A tyrosine sits on a helix of AF_2093, an uncharacterized protein from Archaeoglobus fulgidus, among hydrophobic side chains bordered by lysines and glutamates. This surface was the target for a ranked series of antibody Fv variants. Every structure and outcome here reflects a computed view of the interface, not an experiment.

Target sequence: MDVEIVEELSKMLAGRKAVTEEEIRRKAIRCALKIMGARLVGIDAELIEDVTCSLIDCPITLKSLHFSEKVKIGDVLFYHPHVIKPEKEDFEQAYFEYKQSKKFLDAFDIMREVTDRFFEGYEAEGRYMRKYTKDGRNYYAFFSTIDDTFEDVDIHLRMVDEVDGDYVVIVPTENELNPFLKFFKQYSEDAKRAGLKIWVVNPDEKTIDPFIGYPKDFRLLKGFKN

Starting Fv: VH: EVQLVESGGGLVKPGGSLRLSCAASGFTFRLFWMSWVRQAPGKGLEWVGRIKTKEDGGTTDYAAPVKGRFTISRDDSKNTLYLQMNSLKTEDTAVYYCTRSWDMLKGWPLEYWGQGTLVTVSS VL: DIVMTQSPDSLAVSLGERATINCKSSQSVLYSDDELNYLAWYQQKPGQPPKLLMYFASELEKGVPDRFSGSGSGAEFTLTISSLQAEDVAIYYCQQYYSTYTFGGGTKVEIK

Co-folded model of the target and the binder:
């Protein structure tokens, strides 16, 4: 399980000469979803830490990338492969990914808090994939960003059929509407047909709103801020 | 390929106003801070000011000689940087360069420059 | 504001000989958290915009010949051209990017 995720993450990071731990962690969560699907609920917190450490500290497979060297620029710690000296452009790419990753990681606890409140009265289990259960009905919430959801749309479409219940992707607001408009233009019809739900949390106002798809349980509609 | 093309330079009288534009292409404009740097004929380089991205607050910083007279703005839908120059003085005569900045936590060097546009302030 | 002072204002050097340009900042541009000097060097030829030559005091920009080198830390910096070539005739500027941006006055390098 760990080996498969580490190998998939290494493919995702192939050709990269500089990365941050934050980027590795964000992408490990996405690779874990791809490999494990709904099984991620039961073991995701420890698994993500193990996968992240294996790329930085000790590789567990011959196909793993190993980012063993450190460089600090400003207050960000970058990692790069042994004997490879990253160039200015490599750090620029890594910093762009870092900002996106940090935004997600900083918003995560708030997104979970808001989603837990929306599902008040449900039993909750899991961290990055969180299962909410009440009266035999299940909701599987996966926390991501709209940009990552755009890249992973095929995985999310499969998850709708894989879970026993409803599947929803929870994403934070963005400073710009463009990522949401891009997703809507390209994938909104496919998402609607498949029953994929995408809800948006505003971390500052602690609100949750539907972007695509509503819960089938009419009583849950009261949880949205209108 | 990153390209920055300045326009709007010309001759203007002291006390007048002028607006410079910088058309950007070859990169995702809205993700980058942008700066103006000027160079008086036969003189050195002088940073004029900078504008941050909307994500970083959209705020501006100016060099002391232009503070209160110049305003930097951007239109991310048009990939265009602007410099509004008011109360122009003869010492504002210079080639004005548009340059792409980047917020790398503390600071990052000015790696891409346009070809410049000449502003002449004289009677 | 951090004031940047370059010396000399101009420099004439024979082909193949060493050229040395000095830059001093009014306060340290060394950031303690990363131990990097936020200092860049630019080359400007007549009729052209400046070209980034060096950053973090000593890192060469991609495509810049290795005859260019940078040294110094804190508030005093040096750009060295180990063997001057004809194409190195230009004006050279130092620039701090520790707190906003300020440039040195420039150093004109000519062939003797």
């Amino acid at each position: 399980m760990d080996v498969e995720i580490v190998e998939e993450l290494s493919k995702m990071l192939a050709g990269r000469k500089a990365v941050t731990e934050e980027e590795i962690r964000r992408k490990a969560i996405r690779c874990a979803l791809k490999i494990m699907g709904a099984r991620l609920v039961g073991i995701d917190a420890e698994l993500i830490e193990d996968v992240t450490c294996s790329l930085i500290d000790c590789p567990i497979t011959l196909k793993s990338l190993h980012f063993s060297e450190k460089v600090k620029i400003g207050d960000v710690l970058f990692y790069h492969p042994h004997v490879i000296k990253p160039e200015k452009e490599d750090f620029e790419q890594a910093y762009f990914e870092y900002k996106q990753s940090k935004k997600f990681l900083d918003a995560f606890d708030i997104m979970r808090e808001v989603t837990d409140r929306f599902f008040e009265g449900y039993e909750a289990e899991g961290r990055y994939m969180r299962k909410y259960t009440k009266d035999g009905r299940n909701y599987y919430a996966f926390f991501s960003t709209i940009d990552d959801t755009f890249e992973d749309v095929d995985i999310h479409l499969r998850m709708v059929d894989e879970v026993d219940g409803d599947y929803v992707v929870i994403v934070p607001t963005e400073n710009e509407l463009n990522p949401f408009l891009k997703f809507f233009k390209q994938y909104s019809e496919d998402a609607k047909r498949a029953g994929l739900k995408i809800w948006v949390v505003n971390p500052d106002e602690k609100t949750i709103d539907p972007f695509i798809g509503y819960p089938k349980d009419f009583r849950l509609l009261k949880g949205f801020k209108n | 390929e990153v390209q920055l093309v300045e326009s709007g330079g010309g001759l203007v009288k002291p006390g007048g106003s002028l607006r410079l534009s910088c058309a950007a292409s070859g990169f995702t404009f809205r993700l980058f801070w942008m700066s103006w740097v000027r160079q008086a004929p036969g003189k050195g380089l002088e940073w004029v000011g900078r504008i941050k991205t909307k994500e970083d607050g959209g705020t501006t910083d100016y060099a002391a000689p232009v503070k209160g007279r110049f305003t930097i703005s951007r239109d991310d839908s048009k990939n265009t940087l602007y410099l509004q120059m008011n109360s122009l003085k003869t010492e504002d005569t210079a080639v004005y360069y548009c340059t792409r900045s980047w917020d790398m936590l503390k600071g990052w060097p000015l790696e891409y420059w346009g070809q410049g546009t000449l502003v002449t302030v004289s009677s | 504001d951090i004031v940047m002072t370059q010396s000399p204002d101009s420099l004439a050097v024979s082909l193949g000989e060493r050229a040395t340009i000095n830059c001093k900042s009014s306060q340290s541009v060394l950031y303690s958290d990363d131990e990097l000097n936020y200092l860049a060097w630019y080359q400007q030829k007549p009729g052209q915009p400046p070209k980034l030559l060096m950053y973090f005091a000593s890192e060469l920009e991609k495509g810049v010949p290795d005859r260019f080198s940078g040294s110094g830390s804190g508030a005093e910096f040096t750009l060295t051209i180990s063997s001057l070539q004809a194409e190195d005739v230009a004006i050279y500027y130092c620039q701090q990017y520790y707190s906003t941006y300020t440039f040195g006055g420039g150093t004109k390098v000519e062939i003797k």

Numbering runs sequentially along each chain. Antibody residues are marked heavy or light, and all others, including that tyrosine, Tyr95, belong to the target. Each design was compared with the parent sequence, meaning the best one so far.

Relative to the starting sequence, heavy p.Leu105Thr did not appreciably alter the predicted association. In CDR-H3, leucine had rested against Gly74, Asp75 and Val76. Threonine touched only Asp75 but hydrogen-bonded to its backbone, perhaps an even trade. The substitution was not kept.

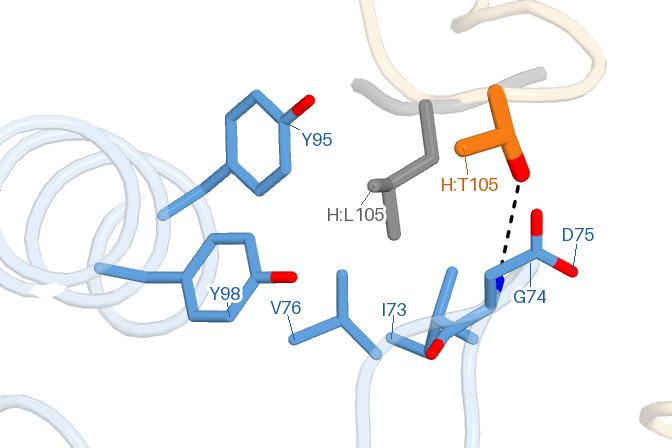
Heavy p.Leu105Thr near Gly74, Asp75 and Val76, with the old side chain gray, the new one orange and target residues blue. Dashes in these pictures mark polar contacts in a single prediction; only those that persist from model to model count as bonds in the text.

The predicted binding call for heavy p.Leu105Tyr was no change. The ring lay against Gly74 and Asp75 but missed Val76. Heavy Trp102 gained contact with Lys99 while heavy Asp103 lost its backbone hydrogen bond to Tyr95, so the shifts may have cancelled. Leucine stayed.

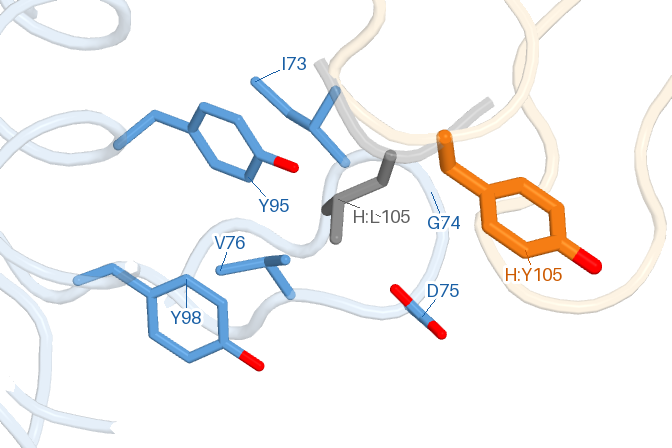
Heavy p.Leu105Tyr near Gly74, Asp75, Val76 and Tyr95.

For heavy p.Met104Trp, predicted binding was sharply down. This CDR-H3 methionine had nestled among Ile73, Phe78, Phe91 and Tyr95. A rigid indole may not fit where a flexible chain did, but the variant could not be placed reliably, leaving its contacts unknown.

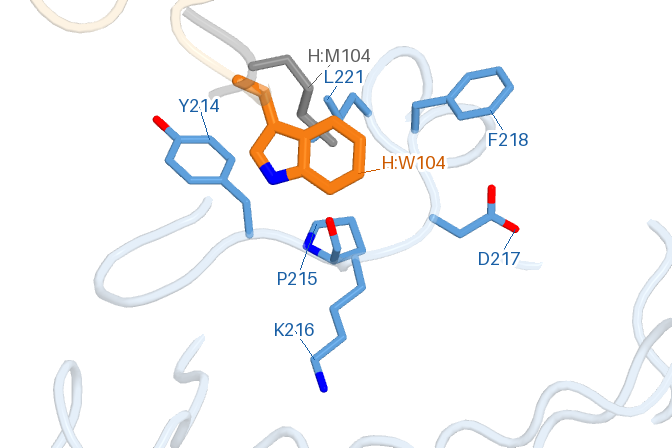
Heavy p.Met104Trp, with the parent overlaid on the new pose, near Tyr214, Pro215 and Phe218.

Relative to the parent sequence, heavy p.Leu105Ser slightly strengthened the modelled association. Serine exchanged leucine's broader packing for contact with Asp75 and a hydrogen bond to its backbone. A small hydroxyl plausibly suits this loop, although threonine made the same contacts, so they do not explain serine's edge. The substitution was carried forward.

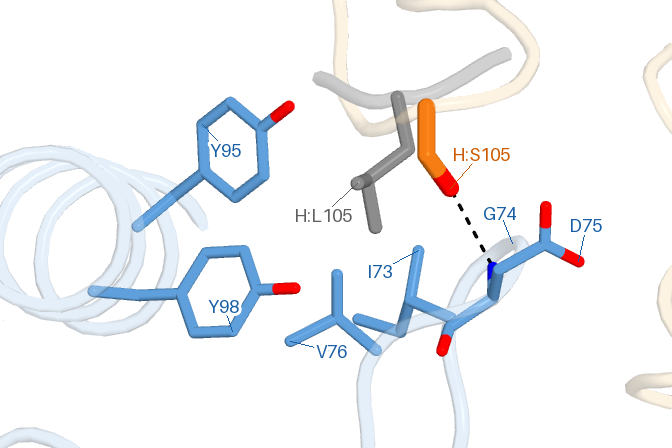
Heavy p.Leu105Ser near Gly74, Asp75 and Val76.

The computed binding call for heavy p.Trp102Arg with heavy p.Glu111Ser was a large loss. Within CDR-H3, the tryptophan had leaned on Glu92 and Tyr95, and the glutamate had formed a salt bridge with Lys88. No dependable arrangement emerged for the variant. Losing either the aromatic surface or the charge pair could have been responsible.

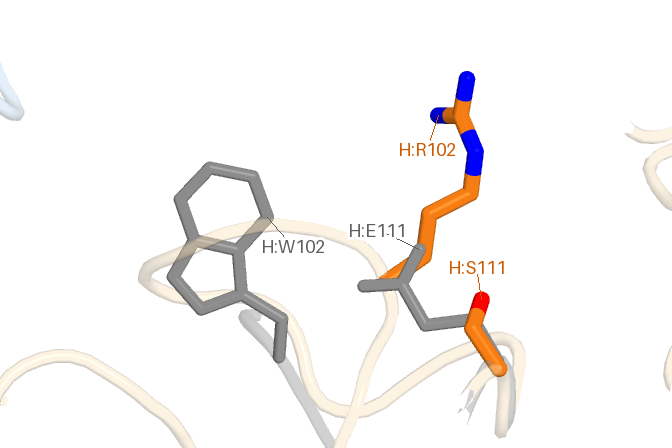
Heavy p.Trp102Arg and heavy p.Glu111Ser, with the parent overlaid on the new pose and no target residue close enough to draw.

For light p.Tyr55Asp, predicted binding was flat. This framework tyrosine had packed against Lys88, and aspartate formed a salt bridge there instead. Meanwhile heavy Trp108 lost its packing and hydrogen bond with Glu92, possibly offsetting the new pairing. Tyrosine was retained.

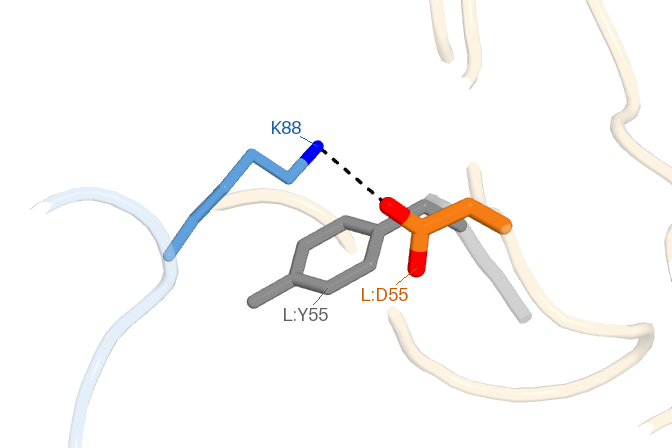
Light p.Tyr55Asp beside Lys88.

Relative to the parent sequence, heavy p.Trp108Tyr with light p.Tyr38Ser greatly weakened the predicted association. The CDR-H3 tryptophan had spanned Ile73, Lys88 and Glu92, while the CDR-L1 tyrosine had hydrogen-bonded to the Gly74 backbone. Smaller side chains may have fallen short of these partners, but the new pose was too uncertain to interpret, and neither substitution could be blamed alone.

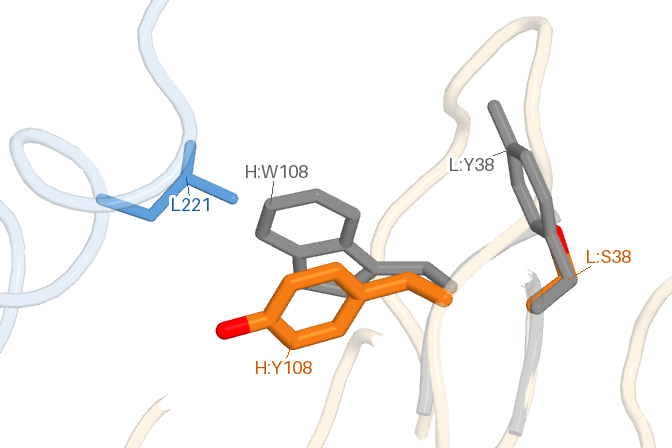
Heavy p.Trp108Tyr and light p.Tyr38Ser, with the parent overlaid on the new pose and Leu221 drawn.

The predicted binding call for heavy p.Glu111Asp with light p.Asp33Ser was a gain. The shorter heavy-chain acid kept its salt bridge to Lys88 and, in this model, no longer sat close to Glu89 and Glu92. In CDR-L1, serine replaced an acid near Asp75 and hydrogen-bonded to Lys72. Both may have eased charge repulsion, though their contributions could not be separated. Both entered the parent sequence.

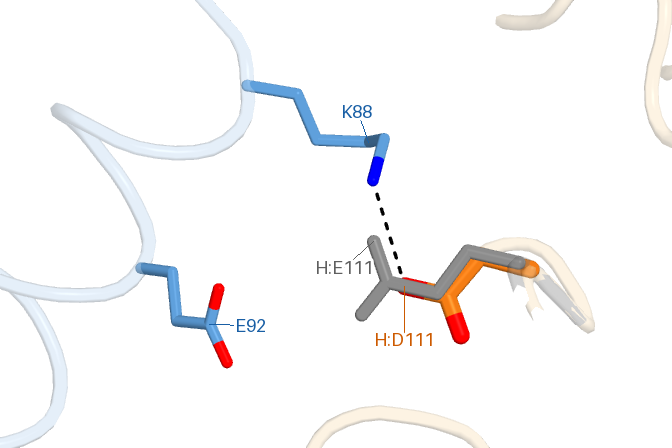
Heavy p.Glu111Asp beside Lys88 and Glu92.

For heavy p.Trp108Ile, predicted binding was probably down. Tryptophan had reached both Ile73 and Lys88, whereas isoleucine touched only Lys88. This suggested that linking the target's strand and helix takes a broad side chain, and that hydrophobicity alone is not enough.

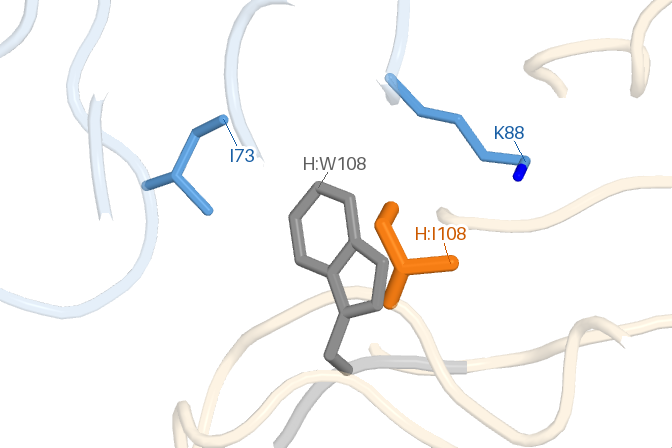
Heavy p.Trp108Ile beside Ile73 and Lys88.

Relative to the parent sequence, heavy p.Phe32Arg left the modelled association about the same. The CDR-H1 phenylalanine had lain against Glu92 and Phe96. Arginine formed a salt bridge with Glu92, but heavy Arg100 lost its own, so one charge pair apparently just replaced another. It was not adopted.

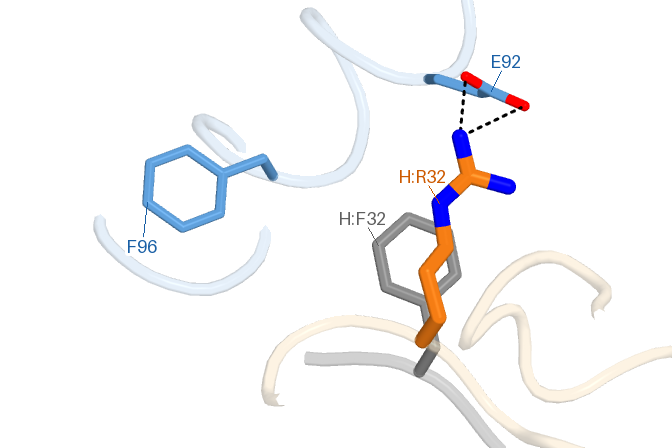
Heavy p.Phe32Arg beside Glu92 and Phe96.

The computed binding call for heavy p.Phe32Val was a gain. Valine gave up the ring's packing and made no lasting target contact, so the benefit was presumably indirect. A smaller residue may have let its neighbours settle: heavy Trp102 gained a hydrogen bond to the Glu92 backbone, and heavy Glu55 a salt bridge to Lys99. Valine was carried forward.

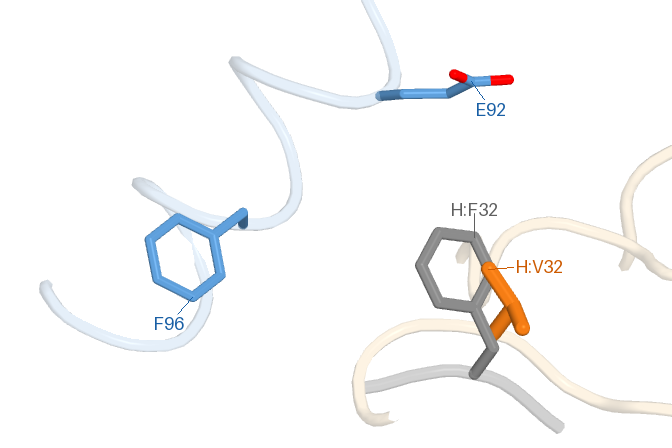
Heavy p.Phe32Val with Glu92 and Phe96.

For light p.Tyr55Glu, predicted binding was far down. Glutamate kept tyrosine's packing against Lys88 and added a salt bridge, but the bridges from heavy Lys54 to Glu176 and heavy Glu55 to Lys99 disappeared as other contacts formed. Aspartate had been tolerated here in an earlier parent, so neither charge nor the local contacts explained so large a loss.

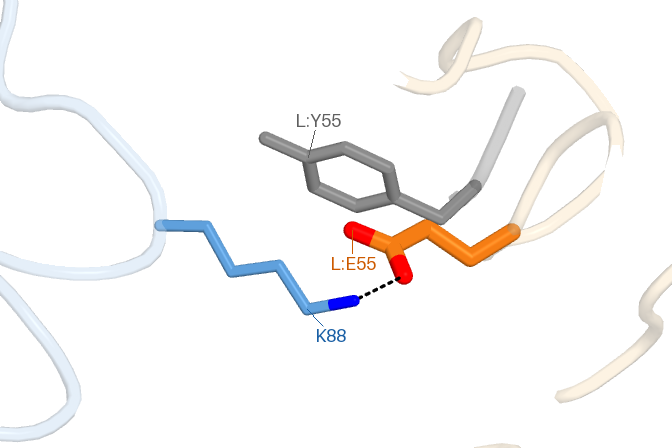
Light p.Tyr55Glu beside Lys88.

Relative to the parent sequence, heavy p.Ser105Tyr weakened the predicted association. Tyrosine still engaged Asp75 and Tyr95, but lacked serine's bond to the Asp75 backbone. Next door, heavy Met104 lost contact with Ile73, Phe78 and Glu92, suggesting that the ring displaced it in this background. The result agreed with the earlier ranking, in which tyrosine only matched leucine.

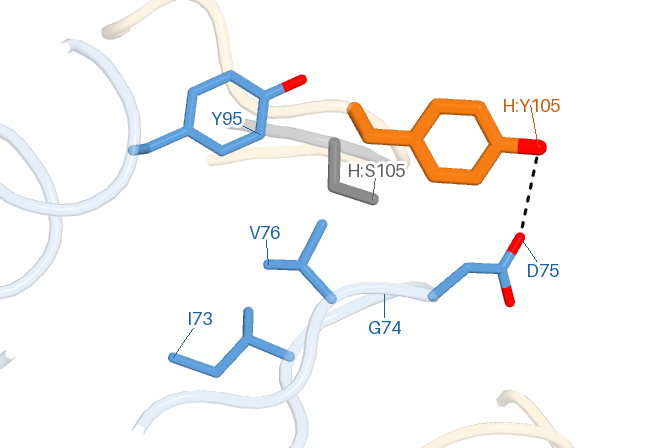
Heavy p.Ser105Tyr near Ile73, Asp75 and Tyr95.

The predicted binding call for heavy p.Met104Ile with light p.Glu59Gln was a loss. Isoleucine retained Glu92 and Tyr95 but no longer reached Ile73, Phe78 or Phe91. In CDR-L2, glutamine reduced a salt bridge with Lys85 to a hydrogen bond. Shallower packing, the missing charge or both may have mattered, and neither substitution was kept.

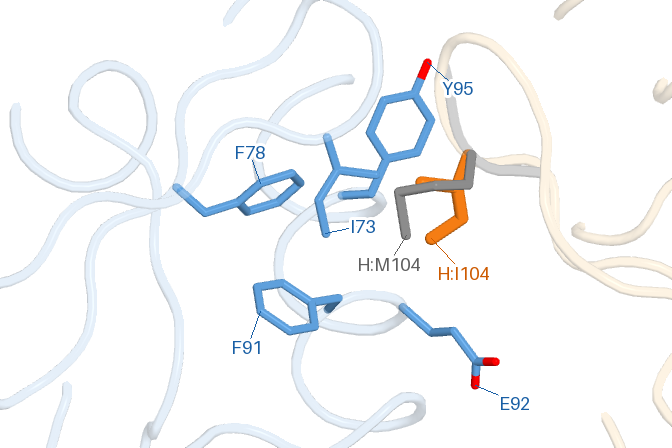
Heavy p.Met104Ile with Ile73, Phe78, Phe91, Glu92 and Tyr95.

The best design overall combined heavy p.Phe32Val, heavy p.Leu105Ser, heavy p.Glu111Asp and light p.Asp33Ser. Its predicted binding ranked far above that of the start, and its interface was modelled with confidence.

Best Fv: VH: EVQLVESGGGLVKPGGSLRLSCAASGFTFRLVWMSWVRQAPGKGLEWVGRIKTKEDGGTTDYAAPVKGRFTISRDDSKNTLYLQMNSLKTEDTAVYYCTRSWDMSKGWPLDYWGQGTLVTVSS VL: DIVMTQSPDSLAVSLGERATINCKSSQSVLYSSDELNYLAWYQQKPGQPPKLLMYFASELEKGVPDRFSGSGSGAEFTLTISSLQAEDVAIYYCQQYYSTYTFGGGTKVEIK

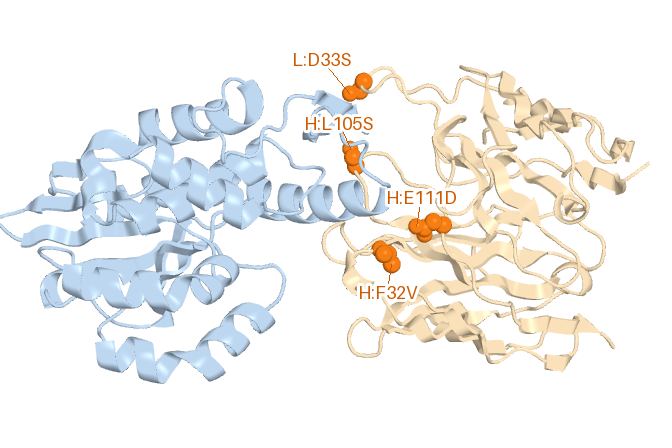
The whole complex, with the target pale blue, the Fv pale orange and side chains that differ from the start as orange spheres.

Against this target, the predictions favored an interface built around CDR-H3. Its core was a long, flexible methionine at heavy 104, reaching Ile73, Phe78, Phe91 and Tyr95, and a broad tryptophan at heavy 108, spanning Ile73 and the helix. Heavy Trp102 lay against Glu92, although it was never varied alone. Small residues did best nearby: serine at heavy 105, bonded to the Asp75 backbone, and valine at heavy 32.

Around that core, the predictions favored acids that met the target's lysines with little crowding of its carboxylates, as in the combination of a short aspartate at heavy 111 and a neutral serine at light 33. They argued against tryptophan at heavy 104, tyrosine in place of serine at heavy 105, glutamate at light 55 and probably a smaller residue at heavy 108. Trading an aromatic contact for a salt bridge brought no predicted gain at either heavy 32 or light 55.